# Fitting a helical minibinder to a lytic transglycosylase domain

The starting design is a 91-residue minibinder that lays two helices against its target, a lytic transglycosylase domain-containing protein from Pseudomonadota.

Target sequence: VDSWVARQPPAKQKLVTMLRHAAKHHKVDARLVLAIAIAESNLNSRAVSPKNAQGLMQLIPETQQRFGVTRPFDPAQNIKGGVSYLKWLDRRFDGDWILISAAYNAGEKAVERYGGIPPYDETQEYVKRVLYFAGHKQP

Starting binder sequence: MSSEELREFFRLWSRAYRKYRLKLSSEDLSPEEREELRRLYREAKGYIQASLFGEISREEAKRAIRRLIGSVKNPKLRRKLRQIFRIFLGE

In silico complex, binder last:
């Protein structure tokens, strides 16, 4: 992903820097944080989905309220909220990036209900995209 | 990888995770054994993940996991790992 980042416009490179700082602060692997932000919005801080997910890390209103996000289109607030949620998921799922990604997309309650990755085509394709952007680990 | 293959792979991943959670919370593990089980589980999942992206075949991942399990000296941990990955290994 690093060569991809180097090719981005300066505005997106600034967002990557913010994402990496937040990842370090919350002790979440920056590759995962960046992969999720790319998969969610392609680093578009103004993105809005049909389900009203908002901003750089596509926070729905419930998640915004949970993590104290009052200005979801402010990249700093959005990143803080999204990475805080990722940290919570990281603890919940023991660093399992596949389950963390599934929970970020479908909600951790769905992952808990199914005892794993829900049988949703959208969620499974999302997990594949996140792992692609994260450059899945080599031994 | 087709949608059907991906769905099957994630089903196997989920089953392994559910078994892992049960084994990890077992009352018969010391704190040190629990940490070791986490490390071993992560290594085994790493092989499965590598096969998802075609870096190794599914069969190569299975062989790597079997070798990992066979290398575990603690028989309690070896048994739990085999149980965690039983369905993935086809056993």
């Amino acid at each position: 992903v690093d060569s991809w980042v180097a090719r981005q416009p300066p505005a997106k490179q600034k967002l990557v820097t913010m994402l990496r700082h937040a990842a370090k602060h919350h002790k979440v692997d920056a590759r995962l944080v960046l992969a999720i932000a790319i998969a969610e919005s392609n680093l578009n801080s103004r993105a809005v989905s049909p389900k009203n997910a908002q901003g750089l890390m596509q926070l729905i209103p419930e998640t915004q309220q949970r993590f104290g996000v009052t200005r979801p289109f402010d990249p700093a607030q959005n990143i803080k909220g999204g990475v805080s949620y990722l940290k919570w998921l990281d603890r919940r799922f023991d660093g399992d990036w596949i389950l963390i990604s599934a929970a970020y997309n479908a909600g951790e309650k769905a992952v808990e209900r199914y005892g794993g990755i829900p049988p949703y085509d959208e969620t499974q394709e999302y997990v594949k995209r996140v792992l692609y952007f994260a450059g899945h680990k080599q031994p | 990888m087709s949608s059907e293959e991906l769905r099957e792979f994630f089903r196997l991943w989920s089953r392994a995770y559910r078994k892992y959670r049960l084994k990890l919370s077992s009352e018969d593990l010391s704190p040190e054994e629990r940490e070791e089980l986490r490390r071993l589980y992560r290594e085994a999942k790493g092989y499965i993940q590598a096969s998802l992206f075609g870096e190794i075949s599914r069969e190569e991942a299975k062989r790597a996991i079997r070798r990992l399990i066979g290398s575990v000296k603690n028989p309690k941990l070896r048994r739990k790992l085999r149980q965690i990955f039983r369905i993935f290994l086809g056993e």

Every structure and every verdict on binding here comes from computation, not measurement.

Helix 1 supplies most of the contact. Binder L6 rests on target K128, while binder F10, W13 and Y17 cover a hydrophobic stretch that includes target I98, L99 and I117. Binder S14 and R18 hydrogen-bond to the backbone of the target's G115–I117 loop. From helix 2, R38 and K45 form salt bridges with target D94 and D96, respectively, and binder F53 lies against target L131 and H136.

## Round 1: L6Y + F10L

Applied to the starting design, L6Y + F10L is predicted to favor binding, and this variant becomes the incumbent. Where L6 only leans on target K128, Y6 lies against both Q124 and K128 and hydrogen-bonds to their backbone. L10 keeps target I117 and Q124 but gives up V127 and I98, the latter now met by binder F9. The tyrosine's added anchoring may explain the gain, though the two mutations are not tested separately.

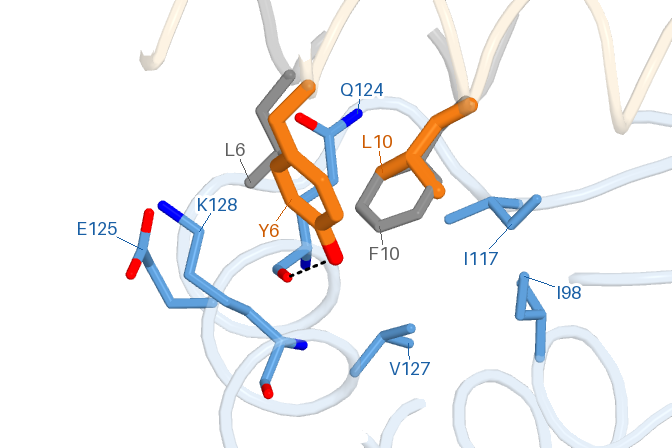
L6Y + F10L beside target I98, I117, Q124 and K128, with old side chains gray, new ones orange and target residues blue. Here and below, any dashes link polar atoms that lie close in one sampled model; the description keeps to bonds found in a majority of the models.

## Round 2: S14M + R42E

S14M + R42E is a large predicted loss for binding. In the incumbent, S14 nestles against target G116 and hydrogen-bonds to the I117 backbone, while binder R42 rests on target D94. The variant cannot be placed reliably on the target. Methionine may crowd the loop and glutamate may repel the aspartate, but either mutation could be responsible.

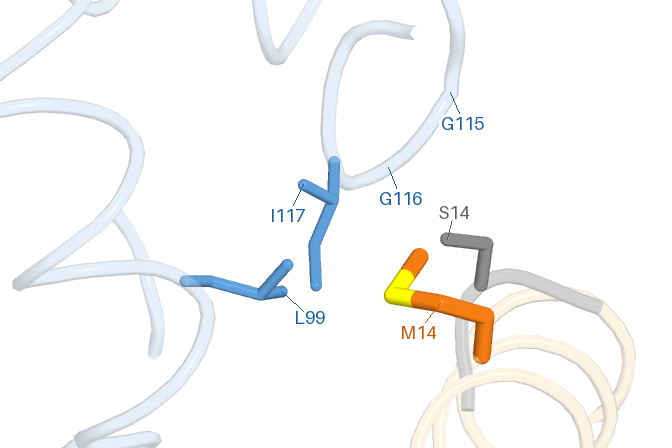
S14M beside target L99, G115, G116 and I117.

## Round 3: W13N + F53G

The binder with W13N + F53G is predicted to fall far short of the incumbent. W13 hydrogen-bonds to target D96 and covers I98, L99 and I117; F53, on helix 2, covers target W97, L131 and G135. With both rings gone, no dependable bound arrangement emerges, plausibly because each helix loses much of its nonpolar contact surface.

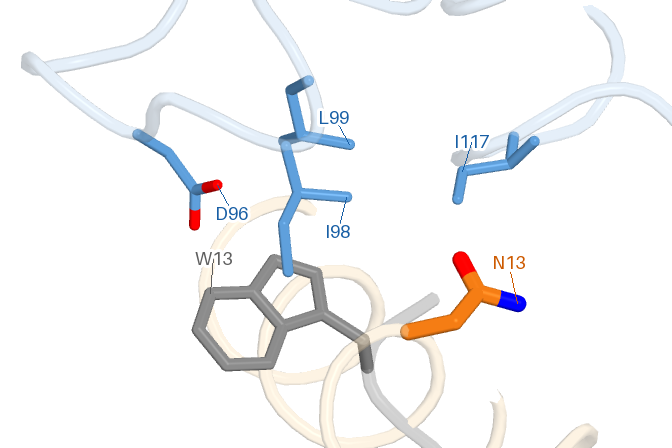
W13N facing target D96, I98, L99 and I117.

## Round 4: Y6R

Applied to the incumbent, Y6R strongly disfavors modelled binding. Arginine still touches target K128, but puts a positive charge beside it and loses the tyrosine's backbone hydrogen bonds and contact with Q124. Binder S14 also loses its packing against target G116. Repulsion and lost anchoring probably both contribute.

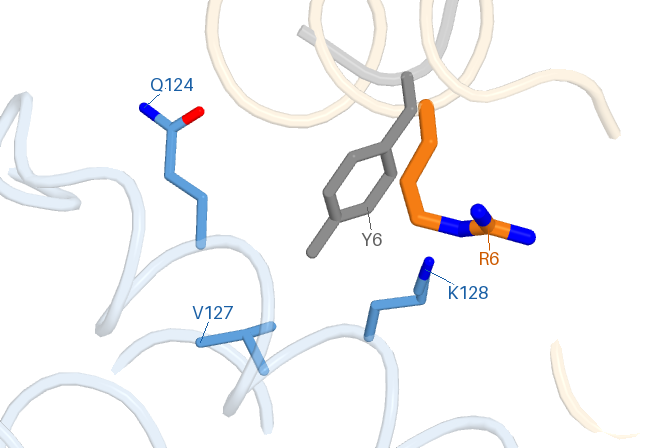
Y6R next to target Q124, V127 and K128.

## Round 5: Y17L

Y17L is a large loss for computed binding. On helix 1, Y17 spans target F93, L99 and G115, whereas leucine reaches only L99. Binder R18 also loses its hydrogen bond to target G115, and binder Y20 and R38 lose their interactions with target D94. Hydrophobicity alone seems insufficient here: the broad ring may also help seat its neighbors.

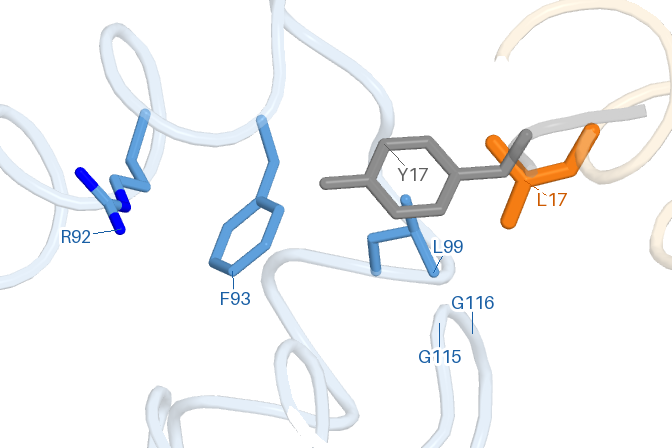
Y17L near target F93, L99 and G115.

## Round 6: W13K

The binder with W13K is expected to underperform the incumbent by a wide margin. Lysine could in principle pair with target D96, the tryptophan's hydrogen-bond partner, yet the model finds no trustworthy placement. This single mutation isolates the importance of position 13. A flexible, charged chain is probably a poor cover for target I98, L99 and I117.

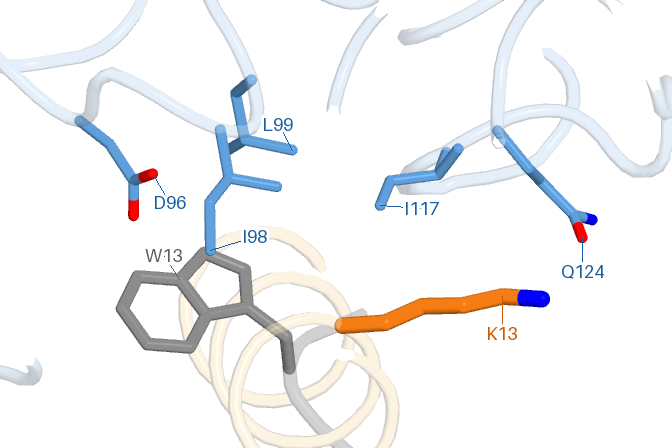
W13K facing target D96, I98, L99 and I117.

## Round 7: S14W

Applied to the incumbent, S14W sharply disfavors predicted binding. It removes the small hydroxyl group that bonds to the backbone of target I117, and no convincing complex results. Target G116 has no side chain and lets helix 1 approach closely, so there is likely too little room for an indole. The same reading fits the methionine of round 2.

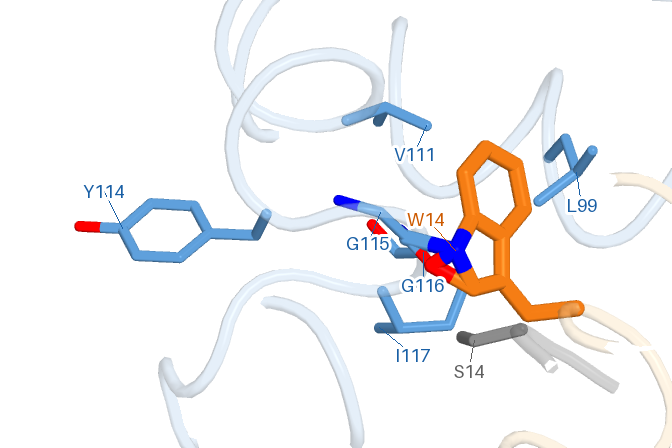
S14W beside target Y114, G115, G116 and I117.

## Round 8: R38K + R42Y

R38K + R42Y is roughly binding-neutral in the prediction and is not carried forward. On helix 2, K38 only grazes target D94, with which R38 forms a salt bridge. Y42 keeps the contact with D94 and adds a hydrogen bond to the backbone of target F93, while binder Y20 leaves D94. These gains and losses may simply cancel.

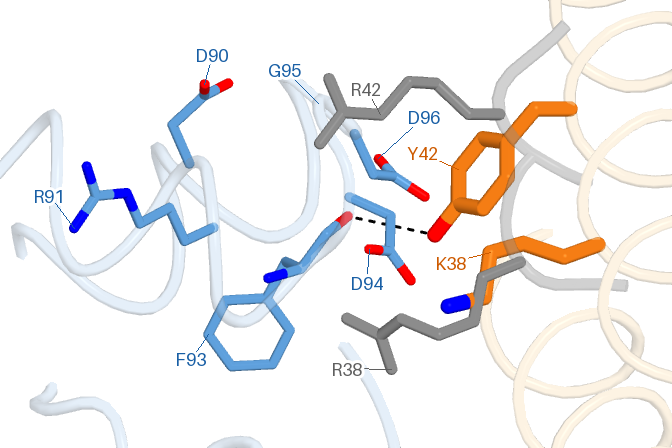
R38K + R42Y near target F93, D94 and D96.

## Round 9: R7Q

The binder with R7Q about matches the incumbent in predicted binding and does not replace it. Although R7 pairs with target D121 in the starting design, in the incumbent it merely brushes target Q124. Glutamine does the same, suggesting that this helix 1 position contributes little.

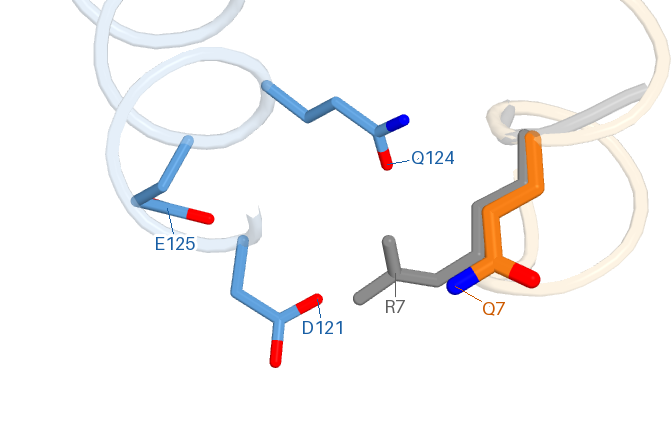
R7Q near target D121, Q124 and E125.

## Round 10: R7K

Applied to the incumbent, R7K leaves computed binding about the same, so R7 stays. Lysine exchanges the glancing contact with target Q124 for a salt bridge to target D121. Ion pairs at the edge of an interface often yield little, because water already solvates both charges well, and that may be the case here.

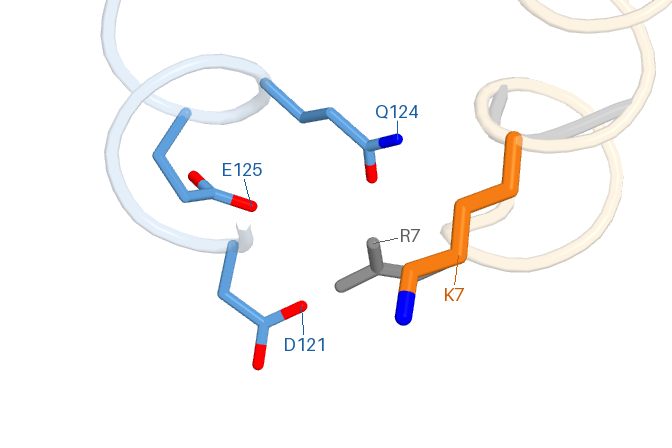
R7K near target D121, Q124 and E125.

## Round 11: K45R + Q49F

K45R + Q49F is a predicted gain for binding, and both helix 2 mutations join the incumbent. R45 preserves the lysine's salt bridge to target D96, lies against that residue and adds a hydrogen bond to the D94 backbone. F49 trades glutamine's hydrogen bond to the backbone of target W97 for nonpolar contact with W97 and I98.

Binder Y20 and R38 lose their interactions with target D94, while binder R21 no longer sits close to the like-charged target R92. Arginine's branched hydrogen-bonding group and the new ring's packing are both plausible contributors, and neither can be credited alone.

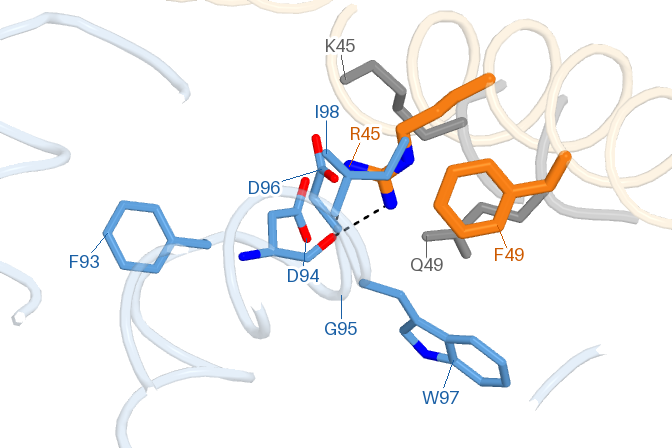
K45R + Q49F against target D94, D96, W97 and I98.

## Round 12: W13Y

The binder with W13Y is predicted to outbind the incumbent and takes its place. Tyrosine retains the hydrogen bond to target D96 and the packing against D96 and I98, but no longer reaches I117. Binder R18 loses its hydrogen bond to target G115, and binder R21 again approaches target R92. These contacts do not explain the improvement. They do suggest why tyrosine is tolerated where lysine is not: like tryptophan, it combines a ring with a hydrogen-bond donor.

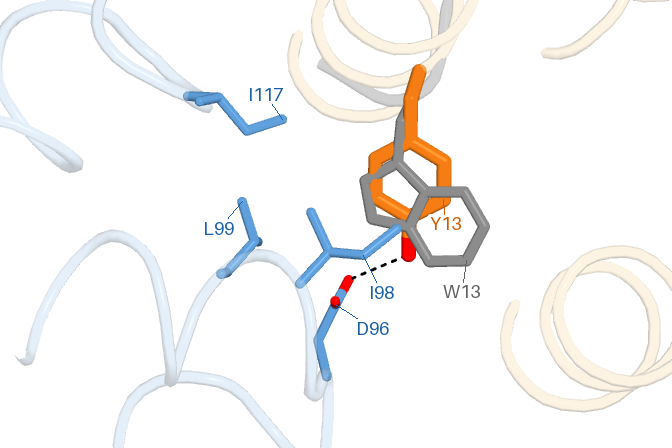
W13Y facing target D96, I98, L99 and I117.

## Round 13: L10F + Y13G

Applied to the incumbent, L10F + Y13G heavily disfavors modelled binding. F10 adds target I98, V127, K128 and L131 to the leucine's contacts, but G13 holds nothing steadily, giving up D96 and I98. The binder shifts: its Y20 and R38 engage target D94, while its Y6 loses both backbone hydrogen bonds and its packing against target Q124. Broader contact at position 10 apparently cannot replace the ring at 13, and may itself help displace Y6.

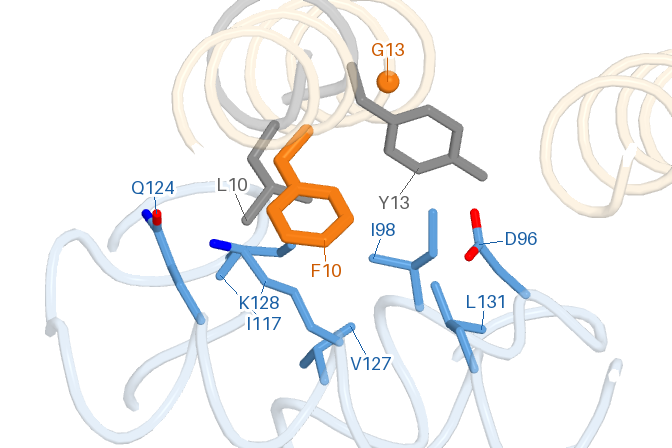
L10F + Y13G with target D96, I98, I117, Q124 and K128.

## Round 14: R42M + F49E

R42M + F49E is a loss for predicted binding. M42 scarcely reaches target D94, with which R42 now forms a salt bridge. E49 abandons target W97 and I98 and brings a negative charge close to D96. Binder F9 and F53 also shed packing, and new contacts with target P139 and I117 do not compensate. Both mutations make helix 2 more negative, which probably suits this acidic loop poorly.

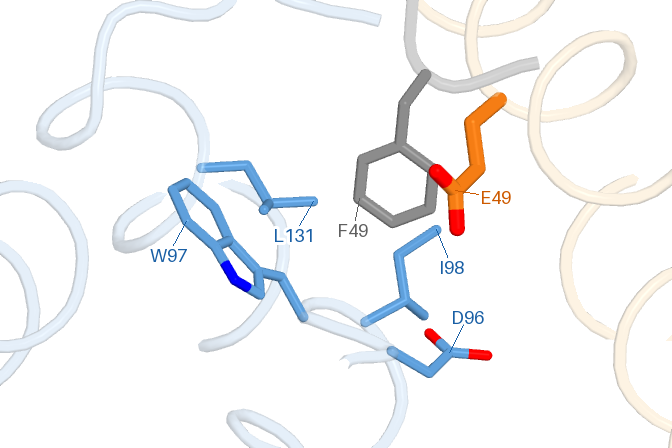
F49E beside target D96, W97 and I98.

## Round 15: Y17F + L52R

The binder with Y17F + L52R is computed to bind far less well than the incumbent. F17 keeps target L99 and G115 and adds F93. On helix 2, L52 lightly touches target I98 and L131, whereas R52 just reaches target K128. Binder F49 and F53 both lose target W97, although F53 gains H136. A charge beside this hydrophobic patch may unsettle helix 2, but a cost from removing the Y17 hydroxyl cannot be excluded.

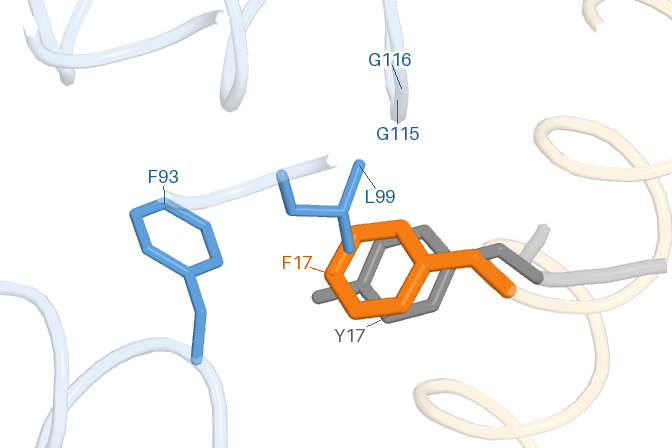
Y17F near target F93, L99, G115 and G116.

## Round 16: F9M + L10K

Applied to the incumbent, F9M + L10K is predicted to weaken binding greatly. F9 covers target I98, and L10 sits against target I117 and Q124; after the mutations, the binder's position is uncertain. Burying a lysine beside I117 is a likely penalty, and losing the ring at position 9 may add to it.

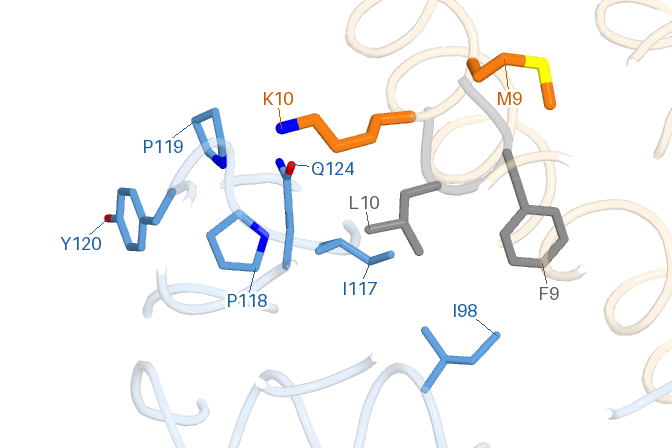
F9M + L10K near target I98, I117 and Q124.

## Round 17: Y6D

Y6D is a large loss for modelled binding. Aspartate forms a salt bridge with target K128, and binder R7 gains another with target E125. However, the tyrosine's backbone hydrogen bonds and its contact with target Q124 disappear, and binder R42 loses its packing against target D94. Since both charges fare poorly at position 6, the tyrosine's shape and hydrogen bonding appear to matter more than charge pairing.

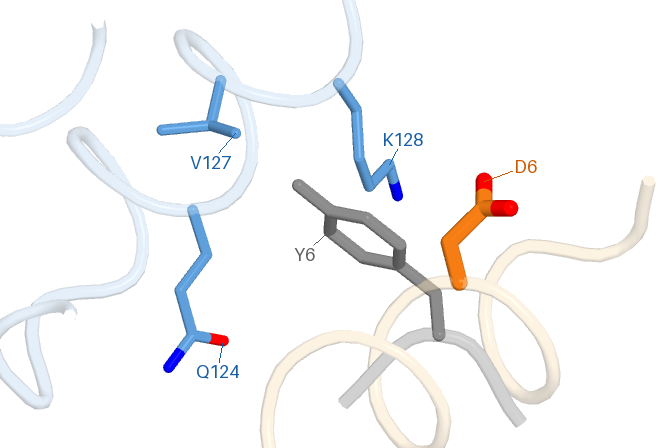
Y6D next to target Q124, V127 and K128.

## The resulting design

The best design overall is the incumbent from round 12, carrying L6Y + F10L + W13Y + K45R + Q49F. Its predicted binding is far better than that of the starting design, and its interface is modelled with confidence.

Final binder sequence: MSSEEYREFLRLYSRAYRKYRLKLSSEDLSPEEREELRRLYREARGYIFASLFGEISREEAKRAIRRLIGSVKNPKLRRKLRQIFRIFLGE

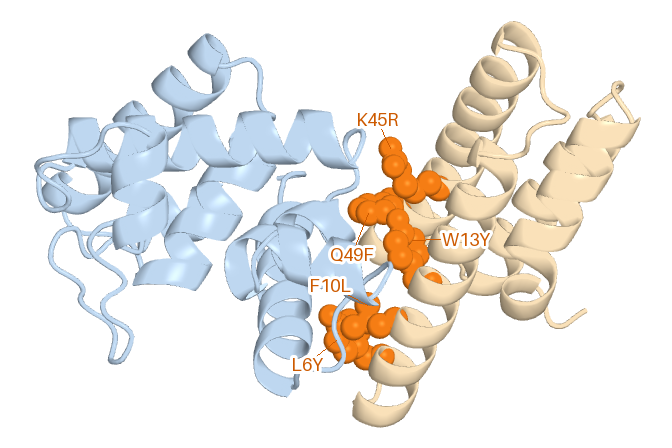
The whole final complex, with the target pale blue, the binder pale orange and the side chains that differ from the start as orange spheres.

## What this target wants from a binder

On helix 1, the predictions favor tyrosine at position 6, bonded to the backbone of target Q124 and K128, and an aromatic hydrogen-bond donor at 13 facing target D96 and I98, with tyrosine ahead of tryptophan. Nonpolar F9 and L10 cover target I98 and I117. A small serine at 14 fits the target's glycine-rich loop, and tyrosine at 17 spans target L99 and G115.

On helix 2, they favor arginines at 42 and 45 against target D94 and D96, followed by phenylalanines at 49 and 53 over target W97, I98 and L131. These preferences, like those at 9 and 10, rest on paired mutations and are less certain individually.

The predictions argue against bulk at binder position 14, either charge at 6 and removal of the ring at 13 or 17. More tentatively, they discourage acidic side chains facing the target's aspartates and positive charges at 10 or 52. Position 7 tolerates the polar substitutions tried, and an added salt bridge is not by itself a sign of better predicted binding.